# Tuning a nanobody against a lipocalin-like protein

The target is a lipocalin-like domain-containing protein from Paenibacillus, and the sequence used may be just one domain of it.

Target sequence: MKQLQKEVFGIWRHSYEEDDEDITVFRPAGYSFAPSRGRDRLEIKPDGTFERSVPARGDGLDTISGEWKLEENNQIKFNYDSKGSSPQKVEITECSDDILKVRKV

The binder is a 113-residue nanobody, starting from this sequence: EVQLVESGGGVVQPGGSLRLSCVASRIPIRSNAFAWYRQTPGNQRDWLATILPNGDTYYADSVKGRFTVSRDNAKNTVYLQMNSLRPEDTALYYCRDFYHGYWGQGTLVTVSS

Modelled complex:
Amino acid sequence: MKQLQKEVFGIWRHSYEEDDEDITVFRPAGYSFAPSRGRDRLEIKPDGTFERSVPARGDGLDTISGEWKLEENNQIKFNYDSKGSSPQKVEITECSDDILKVRKV
Amino acid sequence: EVQLVESGGGVVQPGGSLRLSCVASRIPIRSNAFAWYRQTPGNQRDWLATILPNGDTYYADSVKGRFTVSRDNAKNTVYLQMNSLRPEDTALYYCRDFYHGYWGQGTLVTVSS
Repeated sequence: MKQLQKEVFGIWRHSYEEDDEDITVFRPAGYSFAPSRGRDRLEIKPDGTFERSVPARGDGLDTISGEWKLEENNQIKFNYDSKGSSPQKVEITECSDDILKVRKV
Repeated sequence: EVQLVESGGGVVQPGGSLRLSCVASRIPIRSNAFAWYRQTPGNQRDWLATILPNGDTYYADSVKGRFTVSRDNAKNTVYLQMNSLRPEDTALYYCRDFYHGYWGQGTLVTVSS
């Protein structure tokens, strides 16, 4: 059973080129990404909060935030601050200092 | 039942030290992460420190270098060692687990000359 690792904390950018089936792949902010029109940003913080930056309509980014908790089976549950947003759960399938792989549950 | 119980609070003079304890009962400790927070009346809880299952620690800038979080899995206990205390450290101190998100009842720390 994998445990929450320190490498999970930090800024992650979606590396959609590496996605496979139900696995979503993130790389650290300093990773050499191919040019892209937009990449989701996920920051997981040790204070129990998180932020996501997603492409907004037009030319901006929307940052949304909330709190995270641990769940069974090496899962993280993200609870958004915004009203009406459903919590999201992901299973961490791989985590190191240069890659984060998750599966939506 | 399942709970977190903080203790070790009290009154100290500026520059003093206290060690807070958080005893977890019926909560998984080995795979869990814990954090310490503090709160003054009318304000939100401020995050202070987090300790991960493997022992890695993180601190808020306001307490870095003065506070140390640690854990003793055999005793189901998480500690907060507070050194060089200042009047602004006066608050109700809470621990929280990240597995269930439980909060303790808090332990009061007063730093006053």

The site on the target has three parts: an N-terminal stretch from Gln3 to Phe9, the short segment Pro46, Asp47 and Gly48, and a strand from Glu67 to Glu72. Residues are numbered sequentially along each chain, without an antibody numbering scheme.

All structures and binding changes here are computed from a model of each variant's interface, and none is measured. Each step makes one or more substitutions in the working design, the best one so far, and is compared with it.

## Step 1: A33I

Ala33, in the binder's CDR1, only grazes target Leu70. Would A33I change how strongly the binder holds the target?

Yes, it is predicted to bind more strongly. Ile33 rests against target Leu4, Trp68 and Leu70, so the larger branched side chain probably fills a hydrophobic space that alanine leaves open. A33I enters the working design.

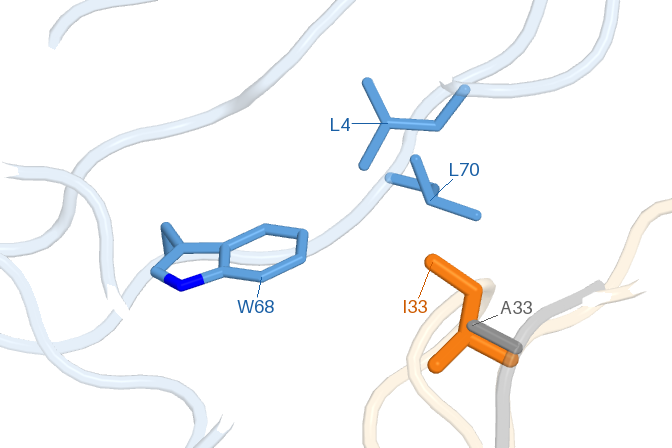
A33I beside target Leu4, Trp68 and Leu70, with the old side chain gray, the new one orange and target residues blue. Only one of the repeated predictions is pictured each time, with dashes for its possible hydrogen bonds; some don't hold up in repeat predictions, and the text doesn't count them.

## Step 2: T50Y

Thr50, in CDR2, lies against target Pro46 and hydrogen-bonds to its backbone. In what direction, if any, would T50Y move binding?

Sharply downward, in the prediction. The model finds no reliable way to seat this variant. A tyrosine ring is probably too large for a spot where threonine's short hydroxyl already reaches the target backbone. Thr50 stays.

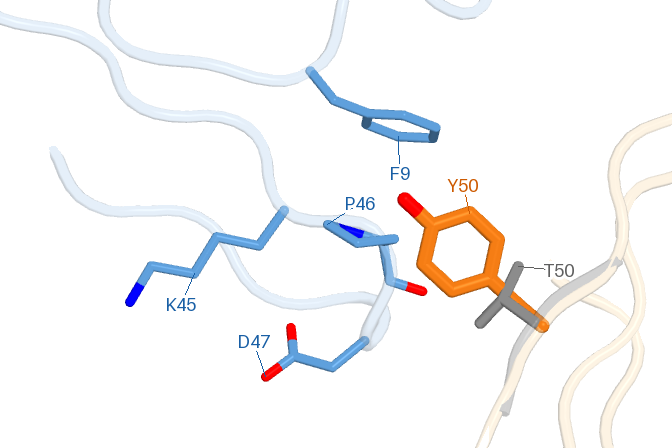
T50Y laid onto the earlier design's pose, near target Phe9, Lys45, Pro46 and Asp47.

## Step 3: I33Y + D56S + Y58F

Ile33 contacts target Leu4, Trp68 and Leu70. In CDR2, Asp56 brushes target Lys6, and Tyr58 lies on target Phe9 and Pro46. Is this trio an upgrade?

No, the prediction makes it more of a sidegrade. Tyr33 touches target Phe9, Trp68 and Leu70 and hydrogen-bonds to the Leu4 backbone. Ser56 still hardly meets Lys6, while Phe58 covers Lys6, Phe9 and Pro46. Binder Arg96 also ends up near the like-charged target Lys69.

Gains and losses may cancel, though the hydroxyl of Tyr58 appears dispensable. The working design is unchanged.

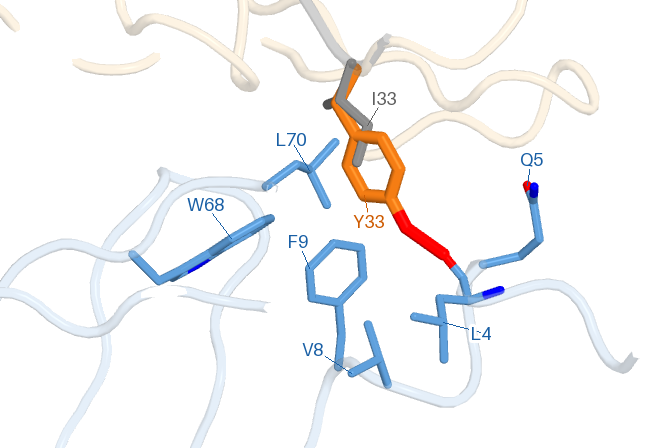
I33Y among target Leu4, Phe9, Trp68 and Leu70.

## Step 4: L52R + Y58Q + F98E

Leu52, in CDR2, contacts target Lys6 and Phe9, and Tyr58 contacts Phe9 and Pro46. Phe98, in CDR3, nestles against target Gly48, Trp68 and Leu70, with a backbone-to-backbone hydrogen bond to Leu70. How do these substitutions alter recognition of the target?

Predicted recognition worsens greatly, and no dependable complex emerges. Three packing side chains become charged or polar at once, which probably makes them costly to bury. The loss cannot be assigned to any one of them, and none is kept.

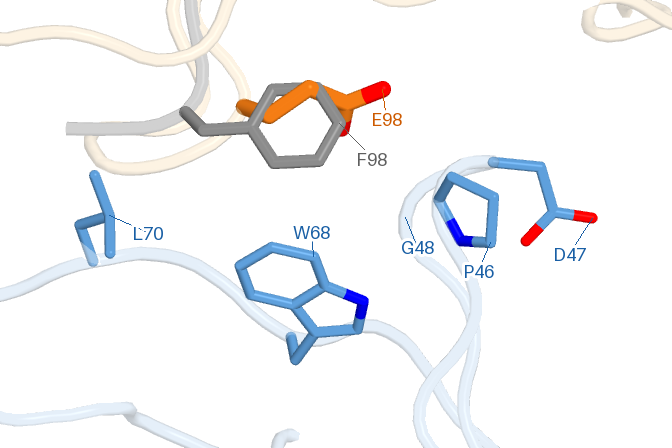
F98E laid onto the earlier design's pose, near target Asp47, Gly48, Trp68 and Leu70.

## Step 5: L52F + P53L + Y58D

These positions are all in CDR2. Leu52 meets target Lys6 and Phe9, Pro53 meets Gln3, and Tyr58 meets Phe9 and Pro46. If all three were replaced, would binding suffer?

Yes, modelled binding suffers badly. Phe52 keeps the same partners, but Leu53 touches target Leu70 in place of Gln3, and Asp58 touches only Lys6. Binder Thr57 gains a backbone hydrogen bond to Lys6, and Thr50 stops packing against Pro46.

Losing position 58's cover over Phe9 and Pro46 is a plausible cause, although the other substitutions may contribute. The set is dropped.

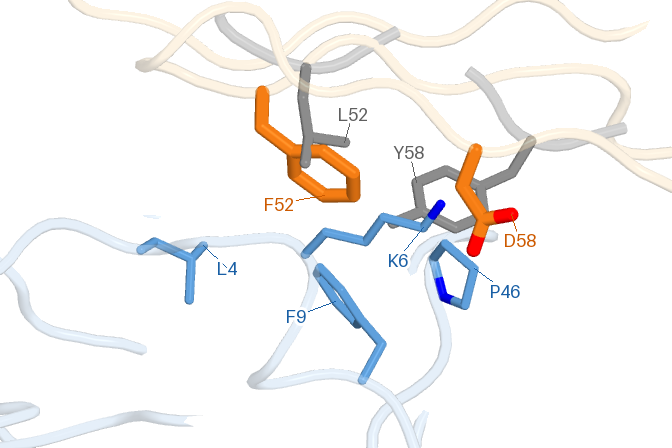
L52F and Y58D with target Leu4, Lys6, Phe9 and Pro46.

## Step 6: S31R + Y58D + Y99D

Ser31, in CDR1, skims target Met1 and Leu70. Tyr58 sits on target Phe9 and Pro46, and Tyr99, in CDR3, leans on target Glu71 and Glu72. What is the verdict: tighter, looser or the same?

Much looser, by prediction, with no trustworthy placement on the target. Asp58 would put a charge on a nonpolar patch, and Asp99 would face two glutamates. Either could be harmful, and the part played by Arg31 is unknown. Nothing carries forward.

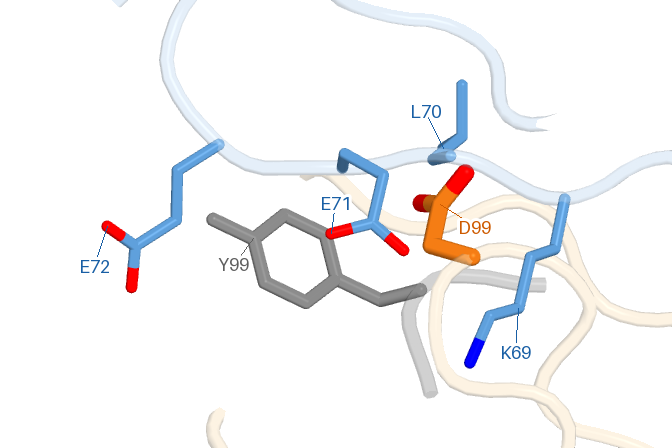
Y99D laid onto the earlier design's pose, beside target Lys69, Leu70, Glu71 and Glu72.

## Step 7: Y58S

Here only Tyr58, the binder's contact with target Phe9 and Pro46, is replaced. Would Y58S leave the binder binding any differently?

Yes, it is expected to bind far more weakly, and the model cannot settle on a bound arrangement. This position alone is therefore enough to undo the predicted interface. Serine is probably too small and polar to cover the two target rings. Tyr58 remains.

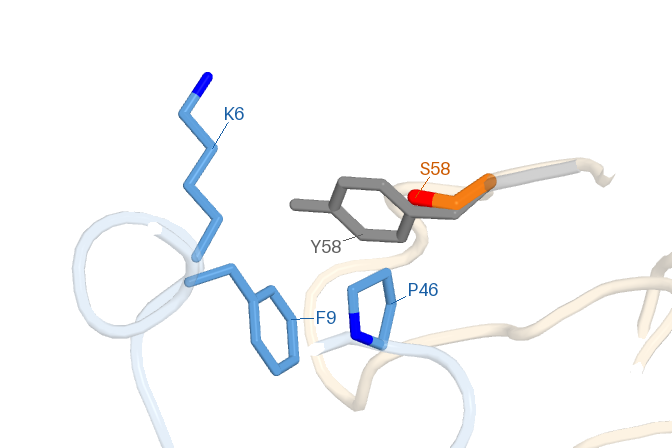
Y58S laid onto the earlier design's pose, facing target Lys6, Phe9 and Pro46.

## Step 8: F98V

Phe98 lies against target Gly48, Trp68 and Leu70 and shares a backbone hydrogen bond with Leu70. Which way, if at all, would F98V move binding?

Predicted binding falls steeply, and the variant's position on the target becomes uncertain. Valine is also hydrophobic, so the likely problem is shape: it lacks the reach and flat face of a phenyl ring. Phe98 is retained.

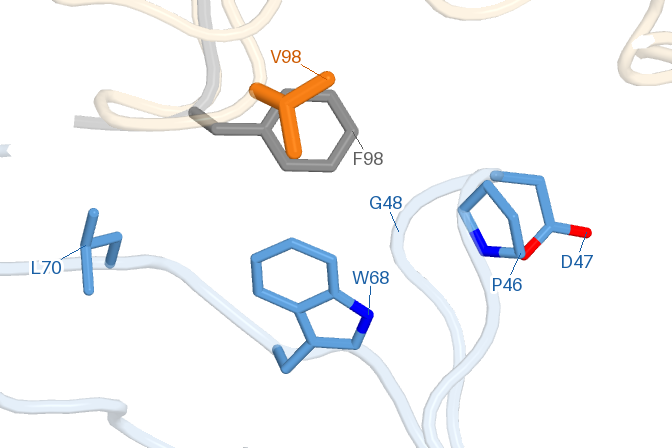
F98V with target Pro46, Asp47, Gly48, Trp68 and Leu70.

## Step 9: T50R + Y58P + Y99R

Thr50 hydrogen-bonds to the backbone of target Pro46, Tyr58 covers target Phe9 and Pro46, and Tyr99 touches target Glu71 and Glu72. Is this combination an upgrade?

No, it is a large predicted downgrade that yields no credible complex. Arginine may crowd position 50, as tyrosine seems to, and proline at 58 may distort the binder's backbone. With those two present, Arg99 cannot be judged. The working design stands.

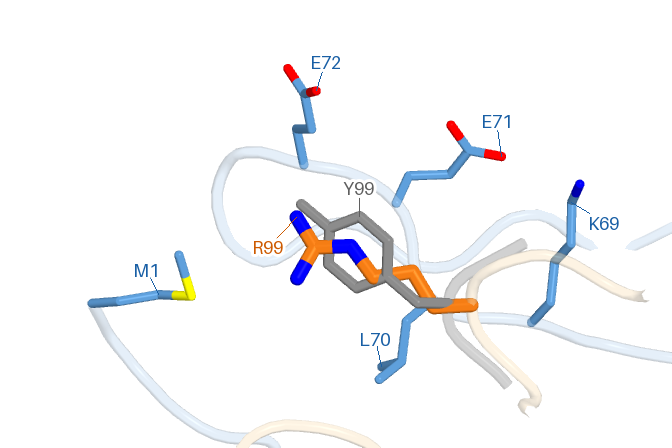
Y99R laid onto the earlier design's pose, near target Lys69, Leu70, Glu71 and Glu72.

## Step 10: D56K + Y58V + G101L

Asp56 makes only glancing contact with target Lys6, and Tyr58 rests on target Phe9 and Pro46. Gly101, in CDR3, has no steady partner. How does this set alter recognition?

Predicted recognition improves. Lys56 lies along target Lys6, Val58 contacts Lys6, Phe9 and Pro46, and Leu101 reaches target Lys69. Three hydrogen bonds involving backbone appear: binder Trp47 to target Pro46, binder Thr57 to target Lys6, and binder Tyr99 to target Lys69. Thr50 loses its packing against Pro46.

Position 58 evidently need not be aromatic. The gain may come from valine preserving the nonpolar cover while the other two pack against the hydrocarbon stems of target lysines, but the credit is shared. All three join the working design.

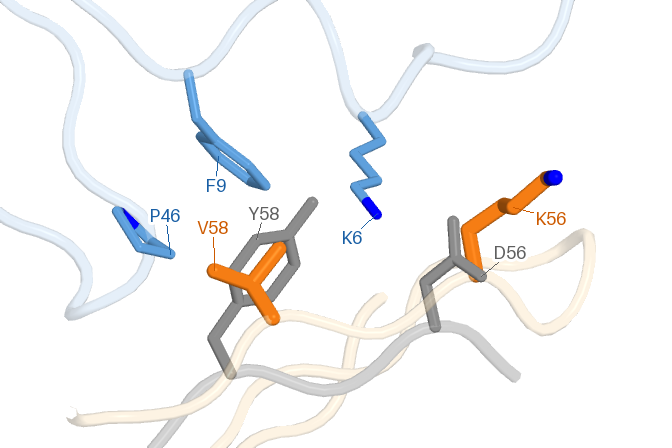
Y58V and D56K beside target Lys6, Phe9 and Pro46.

## Step 11: R96L

Arg96, in CDR3, forms a salt bridge with target Glu67. If R96L were made, would binding suffer?

Yes, severely, according to the model, which no longer places the binder with any certainty. Leucine cannot pair with a carboxylate, so the salt bridge looks like an anchor of the interface. Arg96 stays.

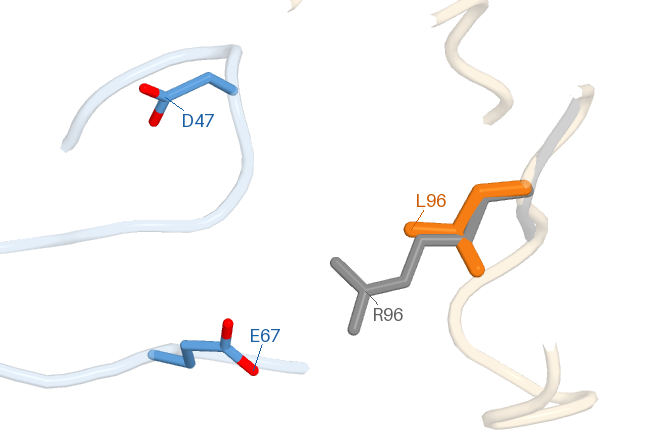
R96L laid onto the earlier design's pose, near target Asp47 and Glu67.

## Step 12: L52F

Leu52 now fits against target Gln5, Lys6 and Phe9. With L52F on its own, is binding tighter, looser or the same?

Looser, the model predicts. Phe52 touches the same three residues, and binder Lys56 even gains a salt bridge with target Glu7, so the contacts do not explain the decline. The rigid ring may simply fit less well. Leu52 is kept.

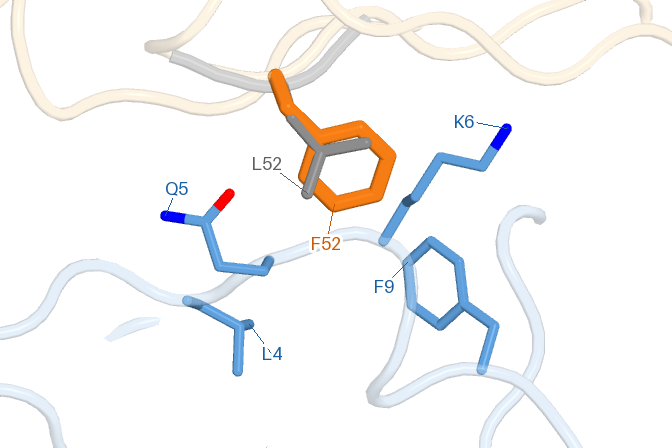
L52F against target Leu4, Gln5, Lys6 and Phe9.

## Step 13: N54D + V58L + Y99T

Asn54, in CDR2, lightly touches target Gln3 and Gln5. Val58 contacts target Lys6, Phe9 and Pro46. Tyr99 lies on target Leu70 and Glu71, with a backbone hydrogen bond to Lys69. Would replacing all three make any difference to binding?

Yes, predicted binding is far weaker, with no convincing bound structure. Leucine may fit differently from valine, threonine shortens the reach of position 99, and aspartate adds a charge at the rim. These effects cannot be separated, and the set is discarded.

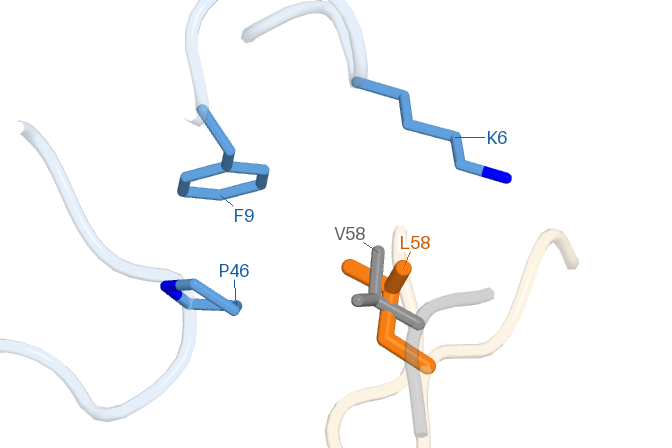
V58L beside target Lys6, Phe9 and Pro46.

## Step 14: F98W

Phe98 now contacts target Asp47, Gly48, Trp68 and Leu70, and keeps its backbone hydrogen bond to Leu70. In what direction, if any, would F98W move binding?

Far downward, as computed. The new tryptophan retains the hydrogen bond and all the packing except that on Leu70, a small change that hardly explains so large a loss. Together with F98V, this suggests a space closely matched to phenylalanine, which stays.

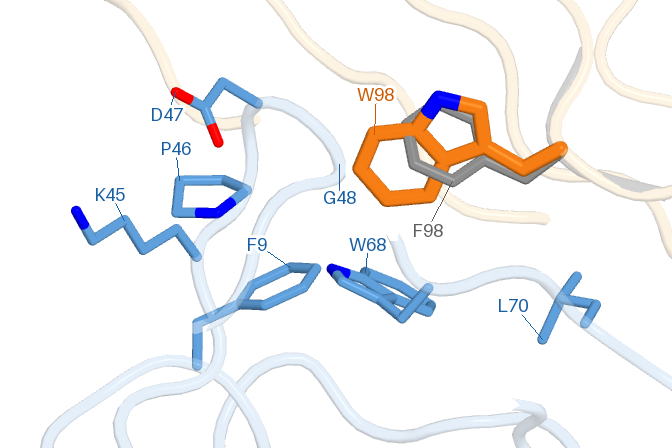
F98W among target Phe9, Asp47, Gly48, Trp68 and Leu70.

## Step 15: Y99R

Tyr99 rests on target Leu70 and Glu71 and makes a backbone hydrogen bond to Lys69. Is Y99R alone an upgrade?

Yes, a predicted upgrade. Arg99 keeps the Lys69 bond and the Leu70 contact, hydrogen-bonds to the backbone of Glu71, and forms a salt bridge with Glu72. Elsewhere, binder Leu52 picks up target Leu4, while Thr57 loses its bond to Lys6 and Phe98 its packing on Leu70.

A long, positive side chain probably suits this acidic end of the strand. The loss in step 9 thus likely came from the accompanying substitutions, though the background also differs. Y99R enters the working design.

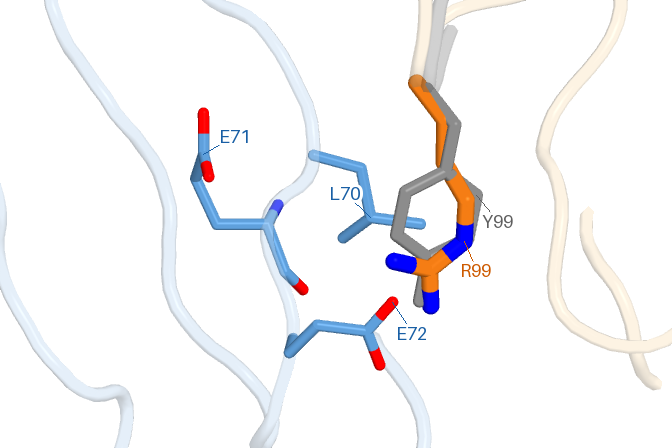
Y99R beside target Leu70, Glu71 and Glu72.

## Step 16: S31A

Ser31 has only faint contact with target Gln3 and Leu70. How does S31A alter recognition?

Predicted recognition is essentially unchanged. Ala31 just grazes Leu70, which suggests that the serine hydroxyl contributes little at this edge of the interface. The working design keeps Ser31.

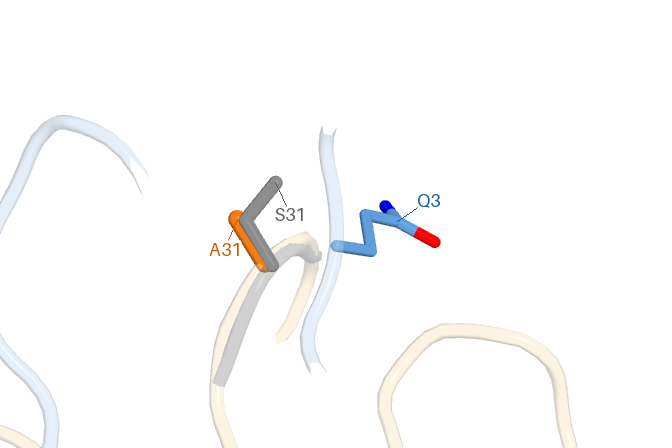
S31A near target Gln3.

## Step 17: L101M

Leu101 leans on target Lys69. If L101M were made, would binding suffer?

No, it is expected to hold steady. Met101 makes the same contact, and either nonpolar side chain seems able to lie along the lysine's stem. Leu101 remains.

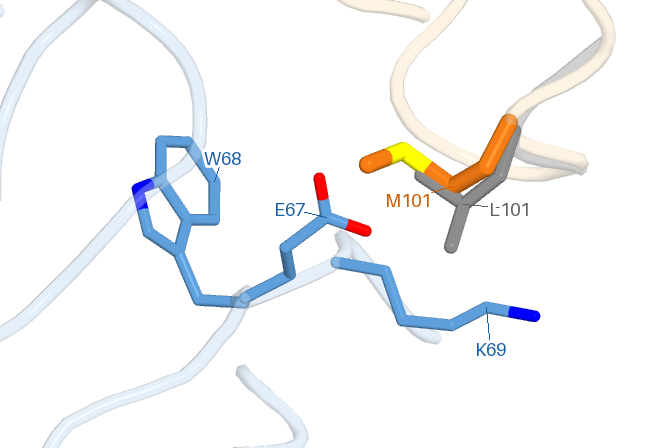
L101M near target Glu67, Trp68 and Lys69.

## The resulting design

The best design carries A33I + D56K + Y58V + Y99R + G101L. It is predicted to bind far better than the starting nanobody, and the model is confident about its interface.

Final sequence: EVQLVESGGGVVQPGGSLRLSCVASRIPIRSNIFAWYRQTPGNQRDWLATILPNGKTVYADSVKGRFTVSRDNAKNTVYLQMNSLRPEDTALYYCRDFRHLYWGQGTLVTVSS

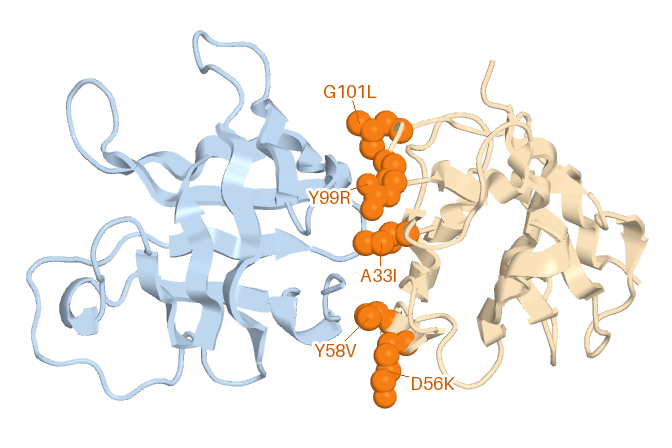
The whole final complex, with the target pale blue, the binder pale orange and the side chains that differ from the start as orange spheres.

## What this target wants from a binder

The predictions favor well-fitted nonpolar side chains across the site. Binder Ile33 covers target Leu4, Trp68 and Leu70, binder Leu52 meets the N-terminal stretch, and binder Phe98 sits against target Asp47, Gly48 and Trp68. Position 58 needs to cover target Phe9 and Pro46, as valine, tyrosine and phenylalanine all do. Leucine there appears only in a combination that scores poorly, so nonpolar character is no guarantee.

They also favor positive charges facing the strand's glutamates, with binder Arg96 paired to target Glu67 and binder Arg99 to target Glu72. Binder Thr50 suits its spot as a small hydrogen-bonding residue, and framework Tyr37 and Trp47 bond to the backbone of target Asp47 and Pro46, respectively. The edges seem more forgiving, accepting serine or alanine at binder position 31 and leucine or methionine at 101.

The predictions argue against bulk at binder position 50, phenylalanine at 52, a small polar residue at 58, loss of the charge at 96, and either shrinking or enlarging Phe98. Acidic residues at 58, 98 and 99 also look unpromising, though they are seen only alongside other substitutions.